This site asks a binder to solve two chemical problems at once: to cover nonpolar side chains, and to satisfy the acidic groups and exposed backbone beside them. The target is a bacterial DUF4258 domain-containing protein, and the binder is a nanobody.

Target sequence: MPILSLKSARSKIREILQGGHSTVFPTVHCKERMIERNVQMDDLLHLLFWGTVEHGQELDDKAQNIFRVTGGDIEGEPLIVVVQIVIEDNRLNCISVF

Starting nanobody: DVQLQESGGGSVQAGGSLTLSCTASGLDARFYRMGWYRQAPGKERELIATIYYNGMIMYKDSVQGRFIITRDNTGDNTKSTVTLQMNRLKPEDTAVYYCNTRNFRTGVSTWGQGTRVTVSS

The predicted pose of the binder on its target:
Amino acid sequence: MPILSLKSARSKIREILQGGHSTVFPTVHCKERMIERNVQMDDLLHLLFWGTVEHGQELDDKAQNIFRVTGGDIEGEPLIVVVQIVIEDNRLNCISVF
Amino acid sequence: DVQLQESGGGSVQAGGSLTLSCTASGLDARFYRMGWYRQAPGKERELIATIYYNGMIMYKDSVQGRFIITRDNTGDNTKSTVTLQMNRLKPEDTAVYYCNTRNFRTGVSTWGQGTRVTVSS
């Protein structure tokens, strides 16, 4: 499994998002967090498209291509997503939002 | 530019059913959520149902179990049609219903003109 740099992760997320909503899969936990924060799916996609990509905090995150993406929702309110890039499946798994 | 064409609506007795339809064109359906809002007299416009390209659906609690949203996209993704089947209608459902679509990349919304629904006691 290739390990992505921050620059490659930024580029890969935008490439994957050319497939639109069908490329993004929130976990059960992420969906619960989205409800708590009143975050809709398109707010999540907006953040993924425009946000700043940072490394995850755990060593395993790098090996699994897990990143933090920081920015805003469609209305400009602060939002962060923890996302895994699954290159082989051309998909993004969203683990949580803050 | 996205164009929305709404149809359906009208007057019905409580307990009845109505179907609203909305066709969006001039878009790439993959990047647009579709949804329905409603606005009752003297109240704020509220989101009641959404449906995403990947089939994810969300309903407001007050319509959950009574309203059914479906979405059909053309094979080339240039048009998207959503249908809202409204069952077991109550006088509280009386409102103007608006189709809405929103682009996740730009955040730009397009609104329909509104369709009046009246539910009599």

Numbering runs sequentially along each chain and follows no antibody scheme. At the start, CDR1 lies near target Q18 to H21, CDR2 spans target H21 and M41, and CDR3 reaches the stretch from target D42 to W50. All structures and outcomes here come from computation, with no experiment behind them.

## Candidate 1: position 52

The substitution is Y to R at position 52 in CDR2, where tyrosine rests against target H21, M41 and D42 and hydrogen-bonds to the M41 backbone. Following this change, the complex is predicted to be less stable. The arginine cannot be placed reliably; its flexible chain may be a poor replacement for a flat ring.

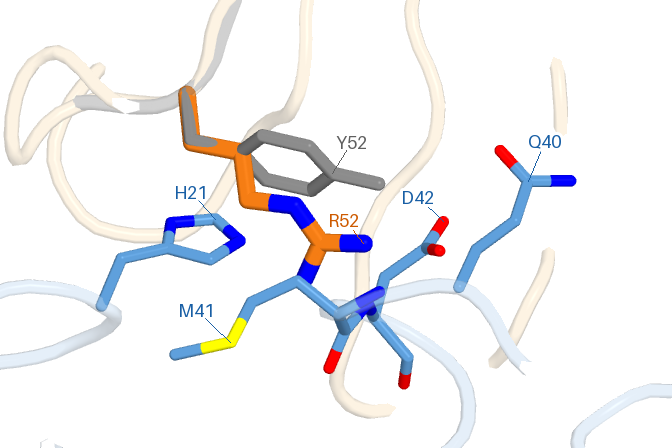
Y to R at position 52, overlaid on the earlier pose, with the old side chain gray, the new one orange and target H21, Q40, M41 and D42 blue. Dashes in these pictures mark polar contacts in a single prediction; only those that persist from model to model count as bonds in the text.

## Candidate 2: position 104

F to Q at position 104 replaces a CDR3 ring that touches target G20, H21, D42 and L45, while its backbone bonds to H46. This yields a binder predicted to grip less firmly than the baseline. No dependable pose emerges, but a polar amide probably covers this partly nonpolar patch poorly.

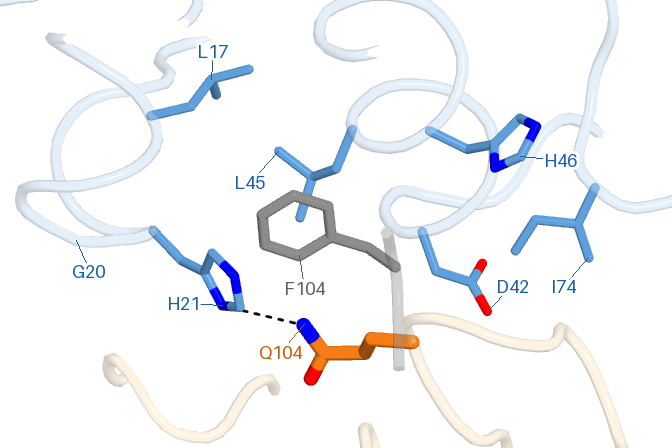
F to Q at position 104, with target L17, H21, D42 and L45.

## Candidate 3: positions 103 and 104

N to R at position 103 accompanies F to Y at position 104. The asparagine only grazes target I74, while the phenylalanine lies against target H21 and L45. Under these substitutions, predicted affinity moves downward. The binding geometry is uncertain, and neither change can be blamed alone.

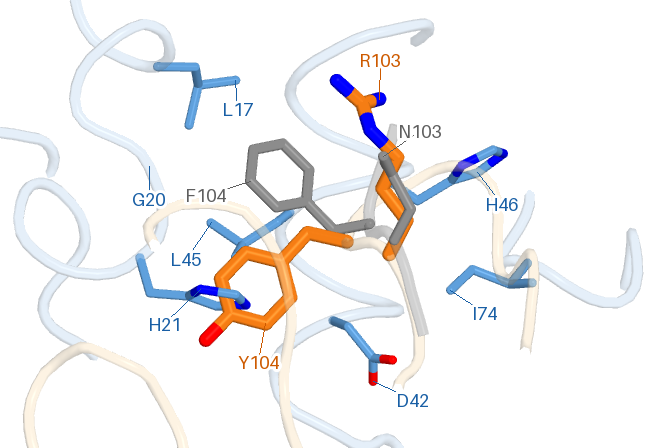
N to R at position 103 and F to Y at position 104, overlaid on the earlier pose near target L45, H46 and I74.

## Candidate 4: positions 32 and 104

Y to K at position 32 removes a CDR1 ring that just brushes target H21, and F to W at position 104 enlarges the ring beside target L45. Given both, the variant is expected to fall short of the baseline in binding. Without a trustworthy pose, contacts cannot explain why.

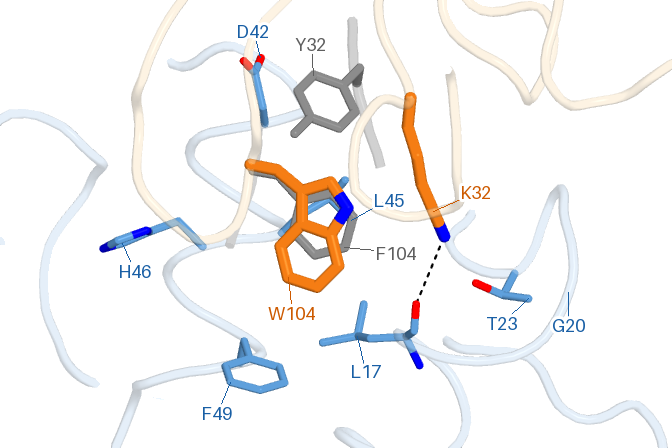
Y to K at position 32 and F to W at position 104, with target G20, T23, L45 and F49.

## Candidate 5: positions 31 and 104

F to Y at position 31 and F to Y at position 104 each add a hydroxyl, to rings touching target Q18 and L45, respectively, and both touching G20. Computed affinity decreases, so the starting design remains the baseline. The pose is unresolved, though burying an unpaired hydroxyl could be costly at either position.

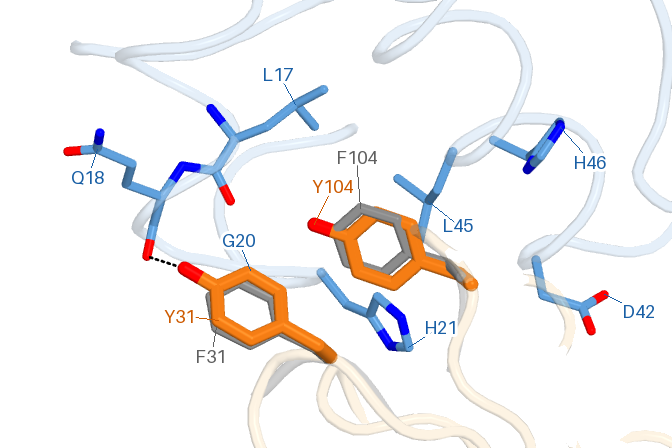
F to Y at positions 31 and 104, with target Q18, G20, H21 and L45.

## Candidate 6: positions 30 and 53

R to N at position 30 comes with Y to D at position 53. The arginine hydrogen-bonds to the target Q18 backbone and, through its own backbone, to H21; the tyrosine leans on target H21 and S22. Following these substitutions, the modelled complex is more stable, and it becomes the baseline.

Binder N30 makes only glancing contact, but D53 hydrogen-bonds to both the side chain and backbone of target H21. Those bonds may outweigh the lost ones, although this pair alone cannot separate the effects.

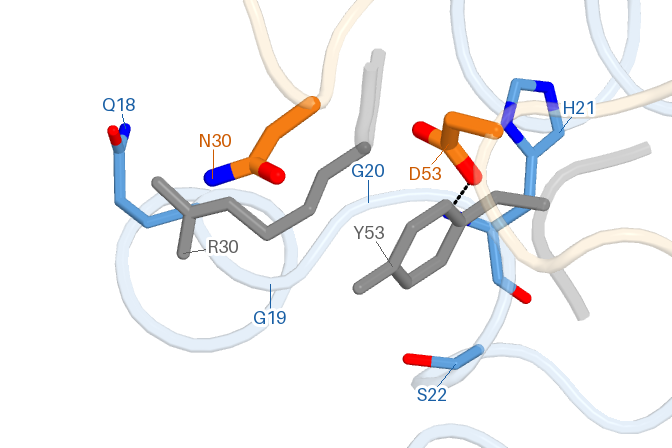
R to N at position 30 and Y to D at position 53, with target Q18 through S22.

## Candidate 7: position 104

F to I at position 104 puts a branched aliphatic group where the ring meets target G20, H21, D42, L45 and H46. The resulting binder is predicted to grip far less firmly. Isoleucine keeps the last three contacts but loses G20 and H21. The pose shifts, and binder F31, R33 and N54 lose contacts too, suggesting that hydrophobicity cannot replace the ring's shape.

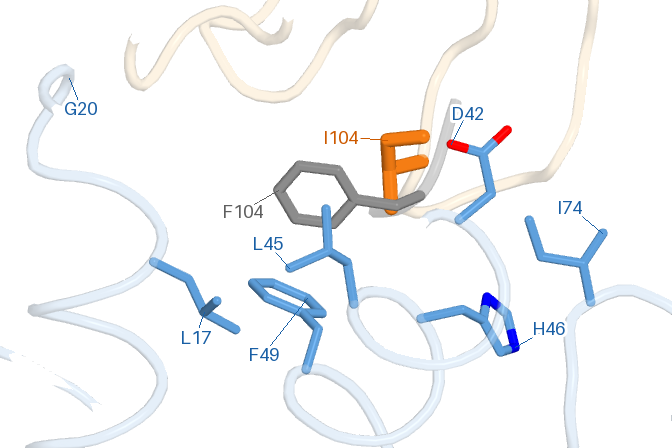
F to I at position 104, with target G20, D42, L45 and H46.

## Candidate 8: positions 52 and 104

Y to L at position 52 changes the ring against target H21 and M41, and F to W at position 104 changes the one between target G20 and L45. Under this pair, computed affinity moves downward.

Leucine keeps both contacts and tryptophan reaches target L17 and F49. However, binder R33 loses its hydrogen bond to target Q40, and binder R102 its salt bridge to target D43. The new packing may come at the expense of these polar contacts.

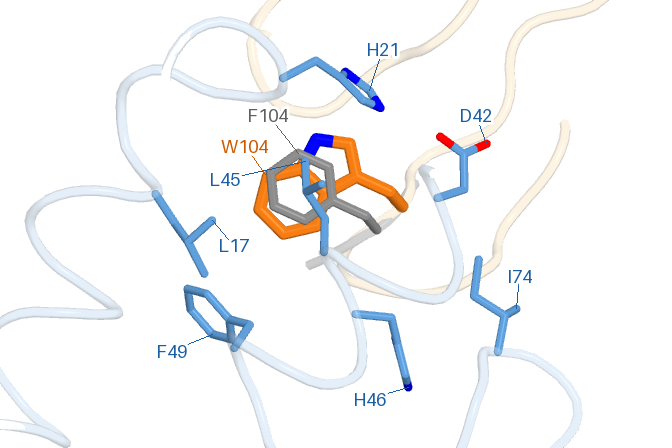
F to W at position 104, with target L17, H21, L45 and F49.

## Candidate 9: position 54

N to E at position 54 lengthens and charges a CDR2 residue nestled against target H21 and S22. Given this substitution, binding is expected to fall far short of the baseline. No reliable pose is found; glutamate may be too long, or unwelcome beside the binder's own D53.

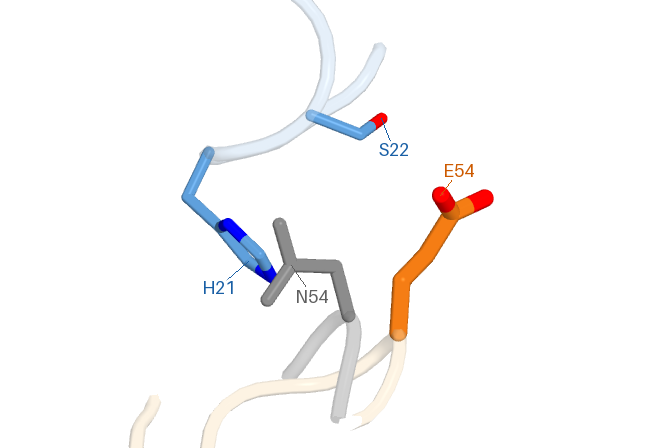
N to E at position 54, with target H21 and S22.

## Candidate 10: position 30

N to R at position 30 restores the original residue where asparagine skims target Q18, G20 and H21. Predicted affinity increases greatly, making this the baseline.

The backbone of binder R30 bonds to target H21 again, binder F31 regains target G20, and binder Y52 gains hydrogen bonds to target D42. Arginine seems to help seat the loop. This design differs from the start only by D53, which credits that residue with the earlier gain.

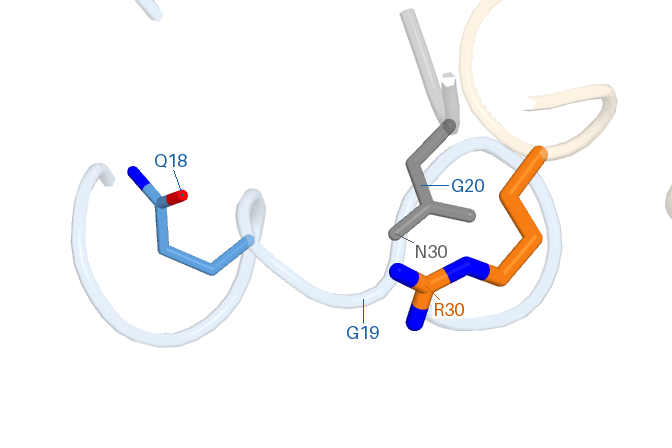
N to R at position 30, with target Q18, G19 and G20.

## Candidate 11: position 103

N to F at position 103 replaces a CDR3 residue that scarcely reaches target I74. Following the substitution, the complex is predicted to be more stable, and F103 is carried forward. The new ring has no consistent target contact, so the contacts offer no direct explanation. The effect may be indirect: binder F104 trades target G20 and H21 for F49, and binder Y52 gains a hydrogen bond to target Q40.

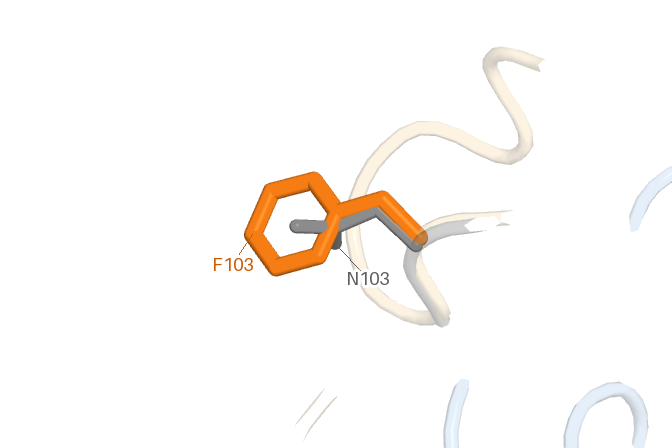
N to F at position 103, with no target residue near enough to show.

## Candidate 12: positions 52 and 53

Y to H at position 52 joins D to R at position 53. Both old residues touch target H21, and the tyrosine also hydrogen-bonds to target Q40, M41 and D42. The pair yields a binder expected to grip much less firmly. Its placement is uncertain; losing the tyrosine's bonds or reversing the neighboring charge could each contribute.

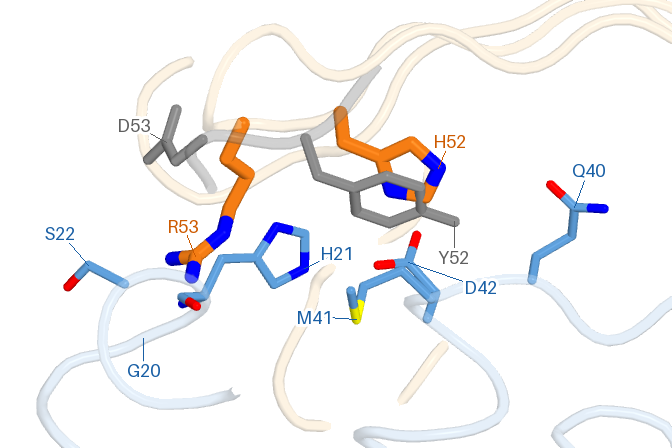
Y to H at position 52 and D to R at position 53, with target H21, Q40, M41 and D42.

## Candidate 13: positions 54 and 105

N to V at position 54 is paired with R to P at position 105. The asparagine bonds to the target backbone at H21 and V24. The arginine lies on target F49, and its backbone bonds to H46 and W50. Under these changes, modelled affinity moves sharply downward. No clear pose results, but valine lacks an amide side chain and proline a backbone NH, so either could break hydrogen bonds.

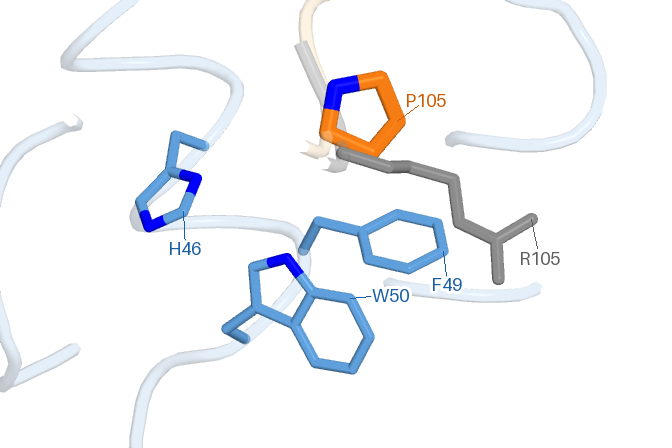
R to P at position 105, with target H46, F49 and W50.

## Candidate 14: positions 53 and 58

D to N at position 53 and M to Q at position 58 alter CDR2 residues resting on target H21 and Q40, respectively. Given both, the variant is expected to surpass the baseline in binding, and it takes over that role.

The backbone of binder N53 bonds to target H21 and S22, while binder Q58 bonds to the target backbone at V39 and M41. Binder R33 recovers its links to target Q40 and D42. The richer polar network plausibly explains the gain, though neither substitution is tested alone.

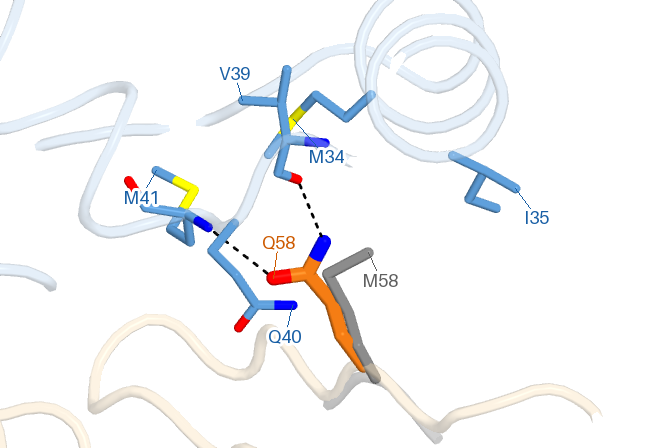
M to Q at position 58, with target M34, V39, Q40 and M41.

## Candidate 15: positions 52 and 54

Y to E at position 52 replaces the ring bonded to target Q40, M41 and D42, and N to L at position 54 replaces the amide bonded to the target V24 backbone. Predicted affinity decreases steeply. Binder E52 still touches target M41 but brings negative charge close to D42, while binder L54 finds no lasting contact. Repulsion and lost hydrogen bonds probably both matter.

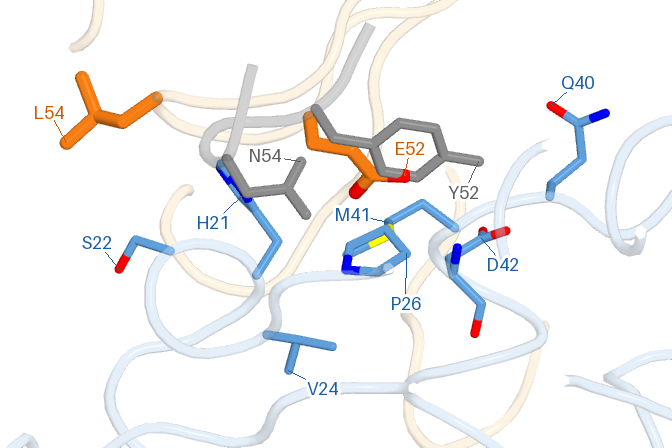
Y to E at position 52 and N to L at position 54, with target H21, V24, M41 and D42.

## Candidate 16: positions 52 and 105

Y to D at position 52 removes the same bonded ring, and R to H at position 105 changes the residue contacting target H46, F49 and W50. Following these substitutions, the computed complex is far less stable. Binder H105 preserves the arginine's contacts, whereas binder D52 touches only target H21. This points to position 52 without proving it responsible.

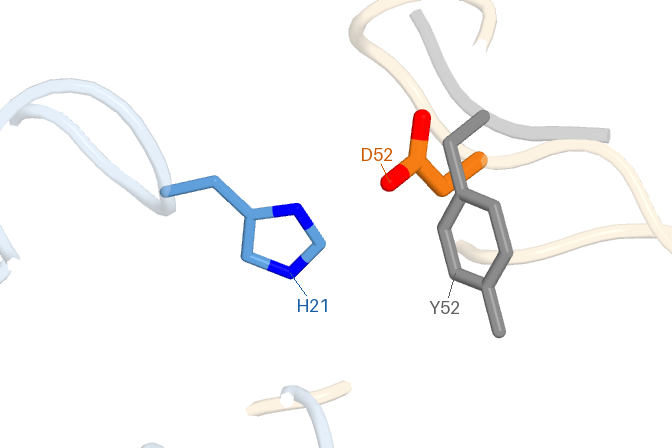
Y to D at position 52 beside target H21, with the old binder overlaid on the new pose.

## The resulting design

Candidate 14 is the best overall and is predicted to bind far better than the start. It carries Y to N at position 53, M to Q at position 58 and N to F at position 103.

Final nanobody: DVQLQESGGGSVQAGGSLTLSCTASGLDARFYRMGWYRQAPGKERELIATIYNNGMIQYKDSVQGRFIITRDNTGDNTKSTVTLQMNRLKPEDTAVYYCNTRFFRTGVSTWGQGTRVTVSS

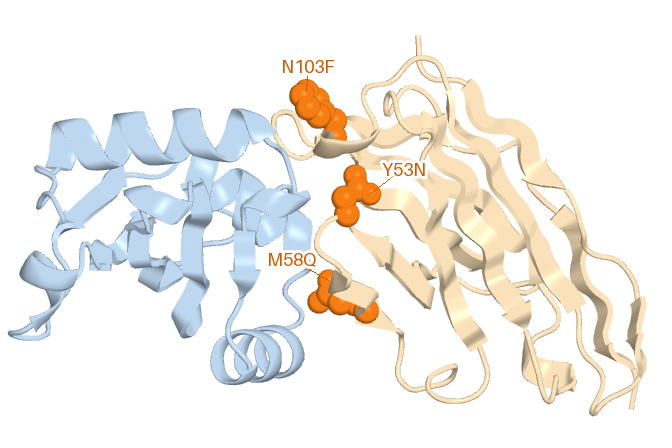
The whole final complex, with the target pale blue, the binder pale orange and side chains that differ from the start as orange spheres.

The predictions favor two aromatic anchors on the binder: Y52, which packs and hydrogen-bonds around target Q40 to D42, and F104, which sits among target L17, L45 and F49. Binder R33 and R102 supply positive charge for target D42, with R102 also pairing with target D43 and E75. Arginine is preferred to asparagine at position 30, and phenylalanine to asparagine at 103. The best design has amides at 53, 54 and 58, the last two bonding to the target backbone, and keeps the backbone at 105 bonded to target H46 and W50.

The predictions argue against replacing either anchor, especially with an acid at 52 or isoleucine at 104, and against glutamate at 54. Aliphatic residues at 54 and proline at 105 also look unfavorable, though these, like the acids at 52, appear only in paired substitutions.